A proline, the second of a back-to-back pair in a loop, sits at the heart of this site on a collagen-like protein from Actinomycetes. The binder was a 112-residue nanobody, numbered here sequentially along its chain rather than by an antibody scheme. All the structures and binding outcomes below were computed, and none was measured.

Target sequence: MLVAAMLMGTVSTQATAGGGGGHEGDGNCSHTCPHGPQGPPGPPGPPGPPGPPGPPGPTLPTLIVQETYTLTSGLNTGIAVCPPGTVITGGGMKTPLGGNNLTVQVYESYPSADNTWTLSFNNSASTTGSYVVYAICLPVTPAS

Starting nanobody: EVQLVESGGGLVQAGGSLRLSCVASGIPVESNVLAWYRQPPGNERDWVATIVKDYTIYADSVKGRFTVSRDNAKNTLYLQMNSLEPEDTATYYCWDNKKQIWGQGTLVTVSS

This is the structural model for those sequences.
Amino acid sequence: MLVAAMLMGTVSTQATAGGGGGHEGDGNCSHTCPHGPQGPPGPPGPPGPPGPPGPPGPTLPTLIVQETYTLTSGLNTGIAVCPPGTVITGGGMKTPLGGNNLTVQVYESYPSADNTWTLSFNNSASTTGSYVVYAICLPVTPAS
Amino acid sequence: EVQLVESGGGLVQAGGSLRLSCVASGIPVESNVLAWYRQPPGNERDWVATIVKDYTIYADSVKGRFTVSRDNAKNTLYLQMNSLEPEDTATYYCWDNKKQIWGQGTLVTVSS
């Protein structure tokens, strides 16, 4: 390829009538030498560089899905499900047992499916009420 | 108690338009995350669009031709379908993400 060009026939020798334009080649010229014909056009230039990447596609805001559950003593398990057209990116929980009361112990918080967040926790208090499981959902952007 | 009832399906010529309705009971259309699906004859149910409070997400196959809207006073979700193609022939379903429930569906047939 390019290396072959470096081996280029610098072998131009006595039969050289392939001179540049505008001046007389090294040929045997006895009386009047016409200028040789103009050489052929050079080869096409190399392909241009690749174009720049396209712009980023538009992004839509994330969606936070909330699912409310009854809080009981002992083990509680809840889920939140991202809607179609979105994928899950995170999740969480909120309980009414805030403040200085450390009676909630989370055992599991994980994406249990490609659209579902699962949360399991123990409530060691007798307190009841409600809790919320969250799924953080990213809208699917078309490839462009 | 909670119901989604689709209507507005029918026969339409290719290139035509049709507007589907989904009337909801027991859930607020204004605030819920809702979706349209369709089931072509002999095929699986396909996602069409999902409406979130402030925007709508469309499947690539319908983007630019279909539009989802809400009428909060009538608690109704709409699907405006324009430039219909024979491939749009399906039973169309409304779906609520919170309750994970379907409506009964409404048949749309697009003839060439």

That proline was the target's Pro84, which the nanobody's Tyr37, Trp47 and Trp95 packed against while its Thr50 hydrogen-bonded to the backbone. Asn97 of CDR3 hydrogen-bonded to the backbone of the target's Val81, and Tyr55 of CDR2 to that of the target's Pro61. The nanobody's Val33, Val52 and Ile57 added nonpolar contacts. Each mutant was made from, and compared with, the best design up to that point, called the parent.

V33I, in CDR1, improved predicted binding. The valine had touched the target's Leu63 and Pro83, whereas the isoleucine rested on Pro83 alone. A slightly larger nonpolar side chain may have fitted the proline ring better, though the contacts do not explain the gain. This mutant became the parent.

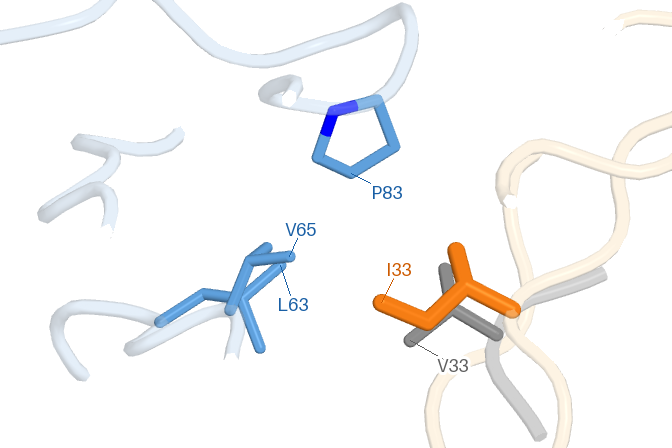
V33I near the target's Leu63, Val65 and Pro83, with the old side chain gray, the new one orange and target residues blue. Throughout, dashed lines are the polar contacts of just the one model drawn; the description keeps to bonds found in a majority of the models.

N97K, in CDR3, was far less likely to bind, by the model. Asn97 had lain against the target's Pro83 while bonding to the Val81 backbone, and with lysine the complex could not be placed reliably. A long, charged side chain is probably a poor substitute for a short amide so close to the target's main chain.

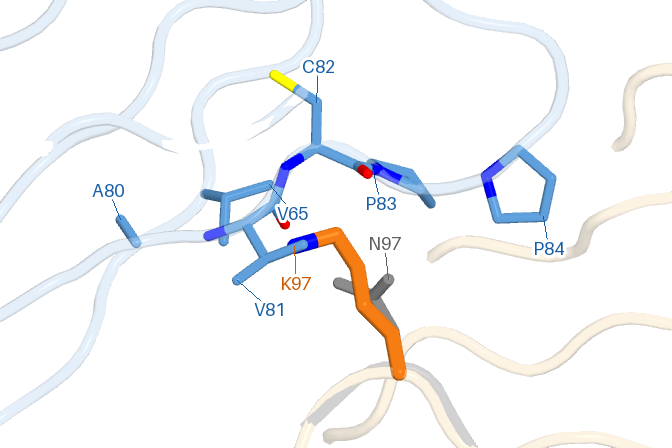
N97K laid onto the parent's pose, near the target's Val81, Cys82 and Pro83.

N97G underperformed in silico. Glycine kept no lasting contact with the target and the pose shifted, bringing the nanobody's Val52 onto the target's Pro83 and its Tyr55 onto Leu63. Those additions apparently did not make up for the asparagine. Since simply removing the side chain carried a cost, the amide seemed to be doing useful work.

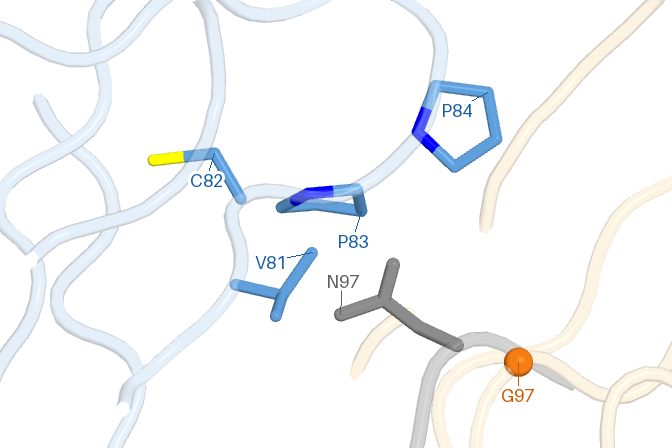
N97G beside the target's Val81 to Pro84.

T50L/K98Y/Q100M was expected to reduce affinity sharply. No dependable pose emerged. In CDR3, Lys98 and Gln100 had only grazed the target's Glu67 and Val81, respectively, whereas Thr50 in CDR2 had packed on Pro83 and bonded to the Pro84 backbone. That made position 50 the natural suspect, although this mutant alone could not assign blame.

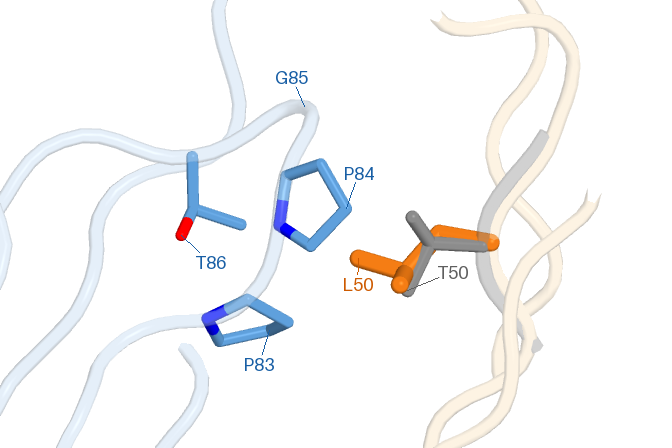
T50L laid onto the parent's pose, near the target's Pro83 to Thr86.

T50S/I57E/K98R also fell far below the parent in silico, with no trustworthy placement. Serine kept the hydroxyl of Thr50 but lacked its methyl group, and arginine kept the charge of Lys98. Glutamate replaced Ile57, which in this parent lay on the target's Leu60 and Pro139. A carboxylate on that greasy surface was plausibly costly, but the three effects could not be separated.

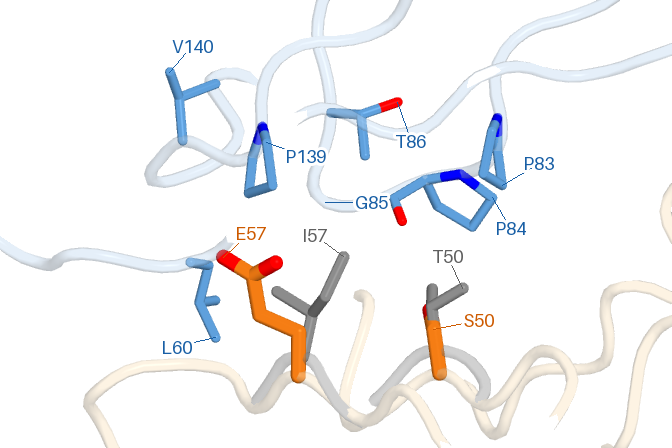
I57E and T50S laid onto the parent's pose, near the target's Leu60, Pro83, Pro84 and Pro139.

I57N, in CDR2, greatly reduced predicted binding. The model could no longer settle on a complex. Asparagine is close to isoleucine in size but polar, and the side chains of the target's Leu60 and Pro139 offer an amide nothing to bond with. This suggested that position 57 needed to stay hydrophobic.

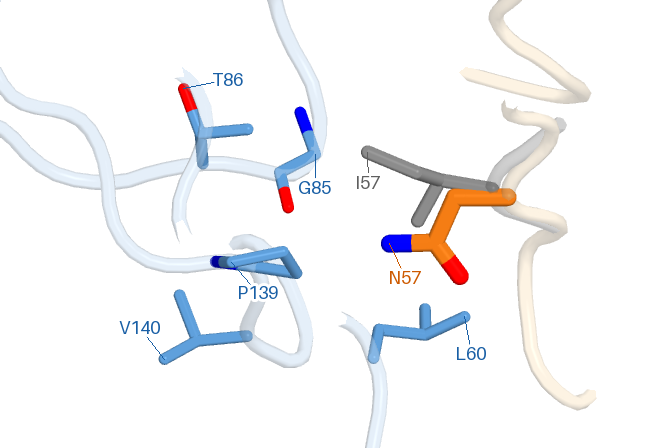
I57N laid onto the parent's pose, near the target's Leu60 and Pro139.

I33E/Y55G/I57L left predicted binding about unchanged. Glu33 still lay on the target's Pro83, and Leu57 kept Pro139 while trading Leu60 for Gly85. Glycine gave up the tyrosine's packing on Leu60 and Pro61 and its backbone hydrogen bond, and Thr50 came off Pro83. Meanwhile, the nanobody's Ala35 reached Pro84, and its Lys98 formed a salt bridge with the target's Glu67 and a hydrogen bond to the Gln66 backbone. Gains and losses may have cancelled, and the parent was kept.

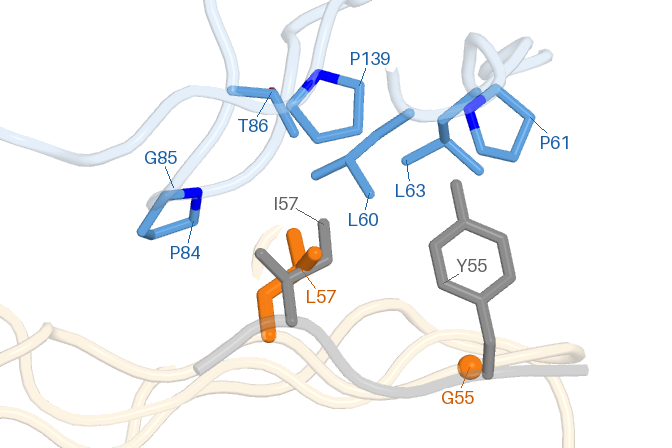
I57L and Y55G near the target's Leu60, Pro61, Gly85 and Pro139.

Y55Q/N97L/Q100L was much less likely to bind, according to the model, which gave no credible pose. The mutations removed the aromatic ring from the target's Leu60 and Pro61 and the amide that bonded to its Val81, and altered the marginal Gln100. Leucine's side chain cannot hydrogen-bond, so N97L fitted the earlier losses at that position, but it was not isolated here.

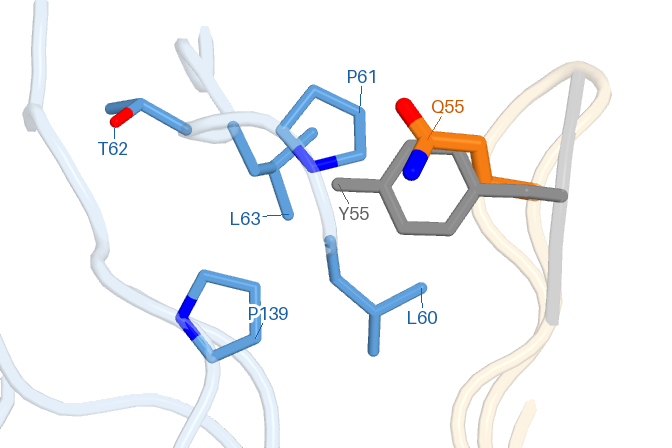
Y55Q laid onto the parent's pose, near the target's Leu60 to Leu63 and Pro139.

Y55F was expected to reduce affinity. Phenylalanine stayed on the target's Pro61 but lost both the hydrogen bond to that residue's backbone and the contact with Leu60. The tyrosine hydroxyl probably helped seat the ring. It was not indispensable, however, since glycine had been tolerated here in the company of other mutations.

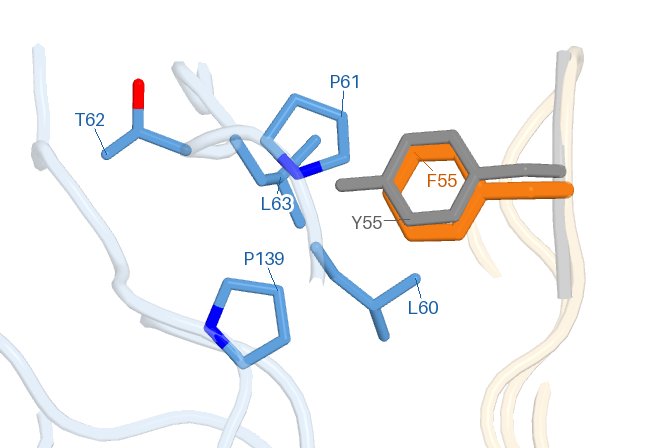
Y55F beside the target's Leu60 and Pro61.

T50L on its own underperformed badly in silico and yielded no reliable complex. It was therefore enough to account for the result with T50L/K98Y/Q100M. Leucine lacks the hydroxyl that can bond to the target's Pro84 backbone, and it branches one carbon farther out than threonine. Either polarity or shape might have mattered.

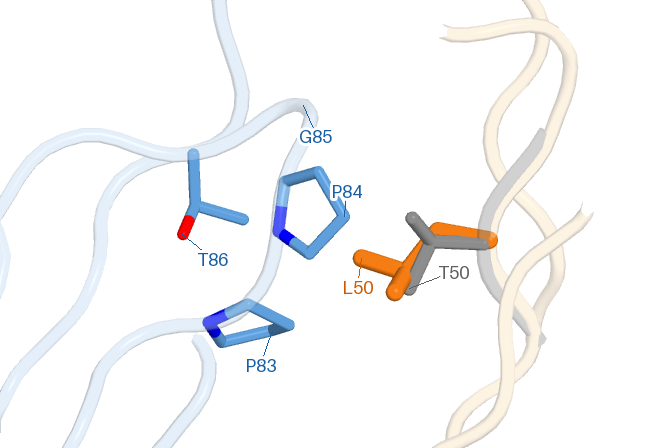
T50L alone, laid onto the parent's pose near the target's Pro83 and Pro84.

With Y55D, predicted binding dropped steeply, and the nanobody's position became uncertain. Aspartate replaced a broad ring on the target's Leu60 and Pro61 with a short, charged group. Beside nonpolar side chains and backbone carbonyls, that charge was probably worse than the empty space left by glycine.

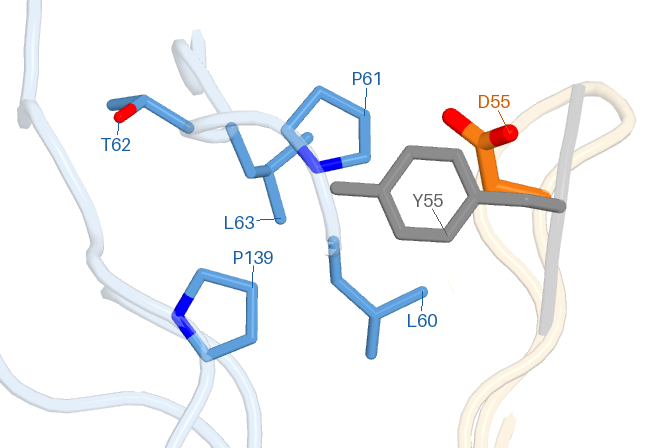
Y55D laid onto the parent's pose, near the target's Leu60, Pro61 and Leu63.

N97I was expected to reduce affinity severely. Isoleucine did pack against the target's Val81 and Pro83, and the nanobody's Tyr55 picked up Leu63, but the hydrogen bond to the Val81 backbone was gone. Hydrophobic contact seemed unable to replace that polar interaction, even with a nonpolar residue on either side of the interface.

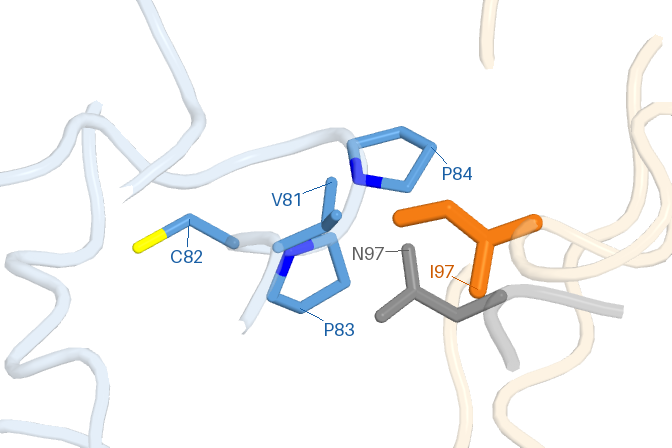
N97I against the target's Val81 and Pro83.

V52E/Y55Q/W95F was less likely to bind, by the model. Glu52 remained on the target's Leu63 and Phe95 on Pro84, like the residues they replaced. Gln55 merely brushed Leu60, Pro61, Leu63 and Pro139, without the tyrosine's hydrogen bond. That was the clearest loss, though the new charge at 52 or the smaller ring at 95 may also have contributed.

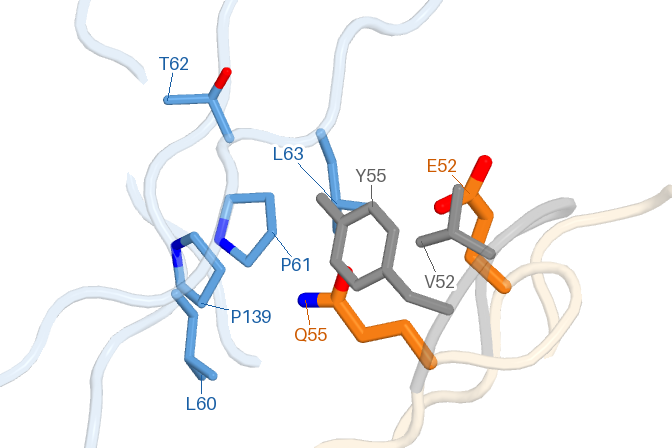
Y55Q and V52E near the target's Leu60, Pro61, Leu63 and Pro139.

T50I outperformed the parent in silico. The pose shifted, and position 50 left the target's Pro83 and Pro84 to pack on Leu63. In CDR1, Ile33 reached the target's Val65, and Asn32 lay against Gln66 and bonded to its backbone. Trp47 came off Pro84, and Tyr55 lost its bond to the Pro61 backbone.

The threonine's hydrogen bond was thus dispensable. Isoleucine shares threonine's branching at the beta carbon, which leucine lacks, so shape may explain why the two isomers fared so differently. T50I was carried forward.

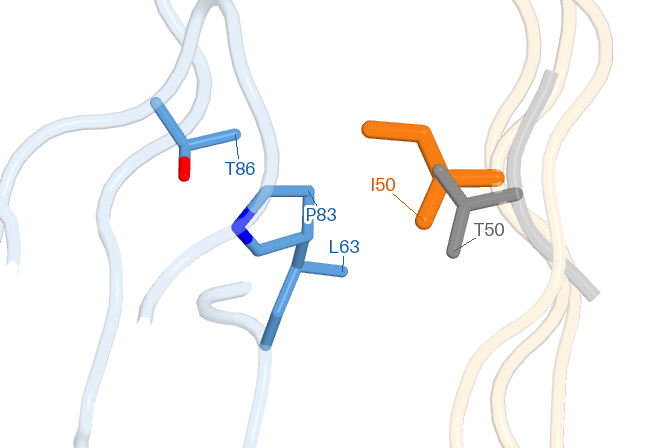
T50I, with the old binder laid onto the new pose, near the target's Leu63, Pro83 and Thr86.

N32S/V52A/K98H was expected to enhance affinity. Ser32 let go of the target's Gln66, and Ala52 only skimmed Leu63, where valine had packed. His98, however, hydrogen-bonded to the target's Glu67, which lysine had hardly reached. The nanobody's framework Ser61 also bonded to the backbone of the target's Ser144, while Ile57 left Pro139. The histidine bond was an attractive explanation, but no mutation was tested alone, and all three passed into the new parent.

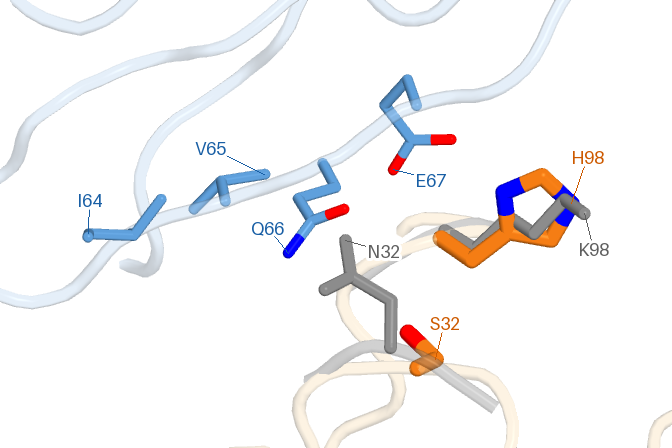
N32S and K98H near the target's Val65, Gln66 and Glu67.

I50D strongly reduced predicted binding. Aspartate sat on the target's Pro84 instead of Leu63, and the pose moved again. The nanobody's Ile33, Trp47 and Ile57 returned to Pro83, Pro84 and Gly85, respectively. In exchange, its Tyr37 lost a bond to the Pro84 backbone, Asp46 left the target's Pro142, and Trp47 left Leu60. An unbranched beta carbon and a charge both probably suited this nonpolar spot poorly.

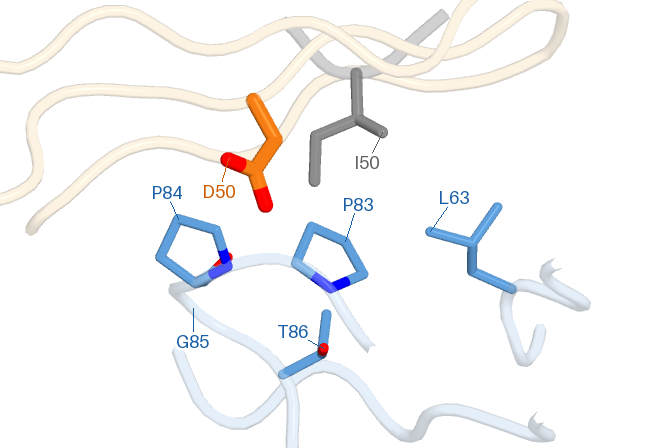
I50D near the target's Leu63, Pro83 and Pro84.

A52T made no appreciable difference to predicted binding. Threonine, like alanine, made only glancing contact with the target's Leu63. The nanobody's Ile57 regained Pro139, while its Ser61 lost the bond to the target's Ser144. Position 52 appeared peripheral in this pose, and the parent kept its alanine.

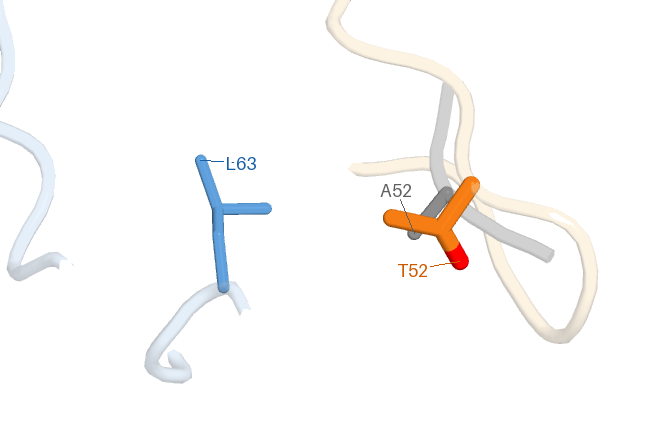
A52T beside the target's Leu63.

N97R underperformed by a wide margin in silico, leaving no convincing complex. Even in the shifted pose, Asn97 had kept its bond to the target's Val81 backbone and its contact with Pro83. Arginine donates hydrogen bonds readily but, like lysine, was probably too long to do so from this position.

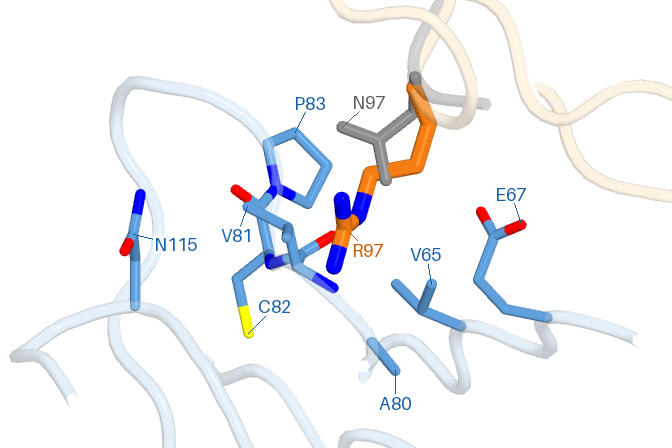
N97R laid onto the parent's pose, near the target's Val81, Cys82 and Pro83.

The best design overall was the N32S/V52A/K98H mutant, which also carried V33I and T50I. Its predicted binding was far better than that of the starting nanobody, and its interface was modelled with confidence.

Final nanobody: EVQLVESGGGLVQAGGSLRLSCVASGIPVESSILAWYRQPPGNERDWVAIIAKDYTIYADSVKGRFTVSRDNAKNTLYLQMNSLEPEDTATYYCWDNHKQIWGQGTLVTVSS

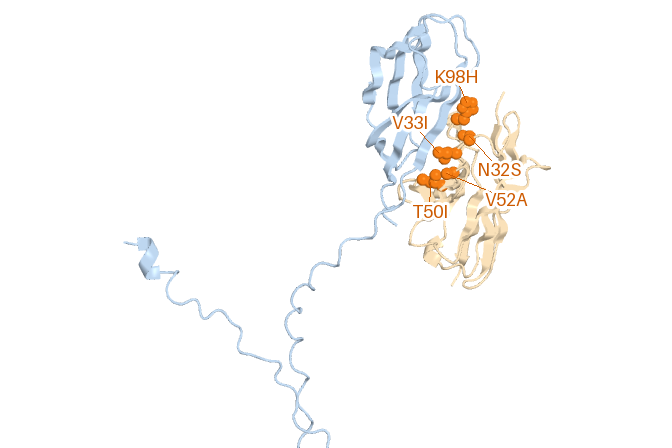
The whole final complex, with the target pale blue, the binder pale orange and side chains that differ from the start shown as orange spheres.

For this target, the predictions favor a largely nonpolar binding face, held in register by hydrogen bonds to the target's backbone. In the final model, the nanobody's Tyr37, Trp95 and Trp102 surrounded the target's Pro84. Its Trp47 spanned Leu60, Gly85, Pro139, Val140 and Pro142, and its Asp46, Ala59 and Ser61 met the target's C-terminal tail. None of these was mutated alone, so their roles rest on the modelled contacts.

The clearest preference was for asparagine at nanobody position 97, bonded to the target's Val81 backbone, as every replacement tried did worse. The predictions also favor isoleucine at 50 against the target's Leu63, isoleucine at 33 against Val65, and a hydrophobic residue at 57 over Pro61 and Leu63. Tyrosine was preferred at 55, where it ended up on Leu63 and bonded to the Thr62 backbone. Histidine at 98 is a plausible partner for the target's Glu67, and either alanine or threonine served at 52. The model argues against long, charged or purely hydrophobic side chains at 97, leucine or aspartate at 50, aspartate at 55, and polar residues at 57.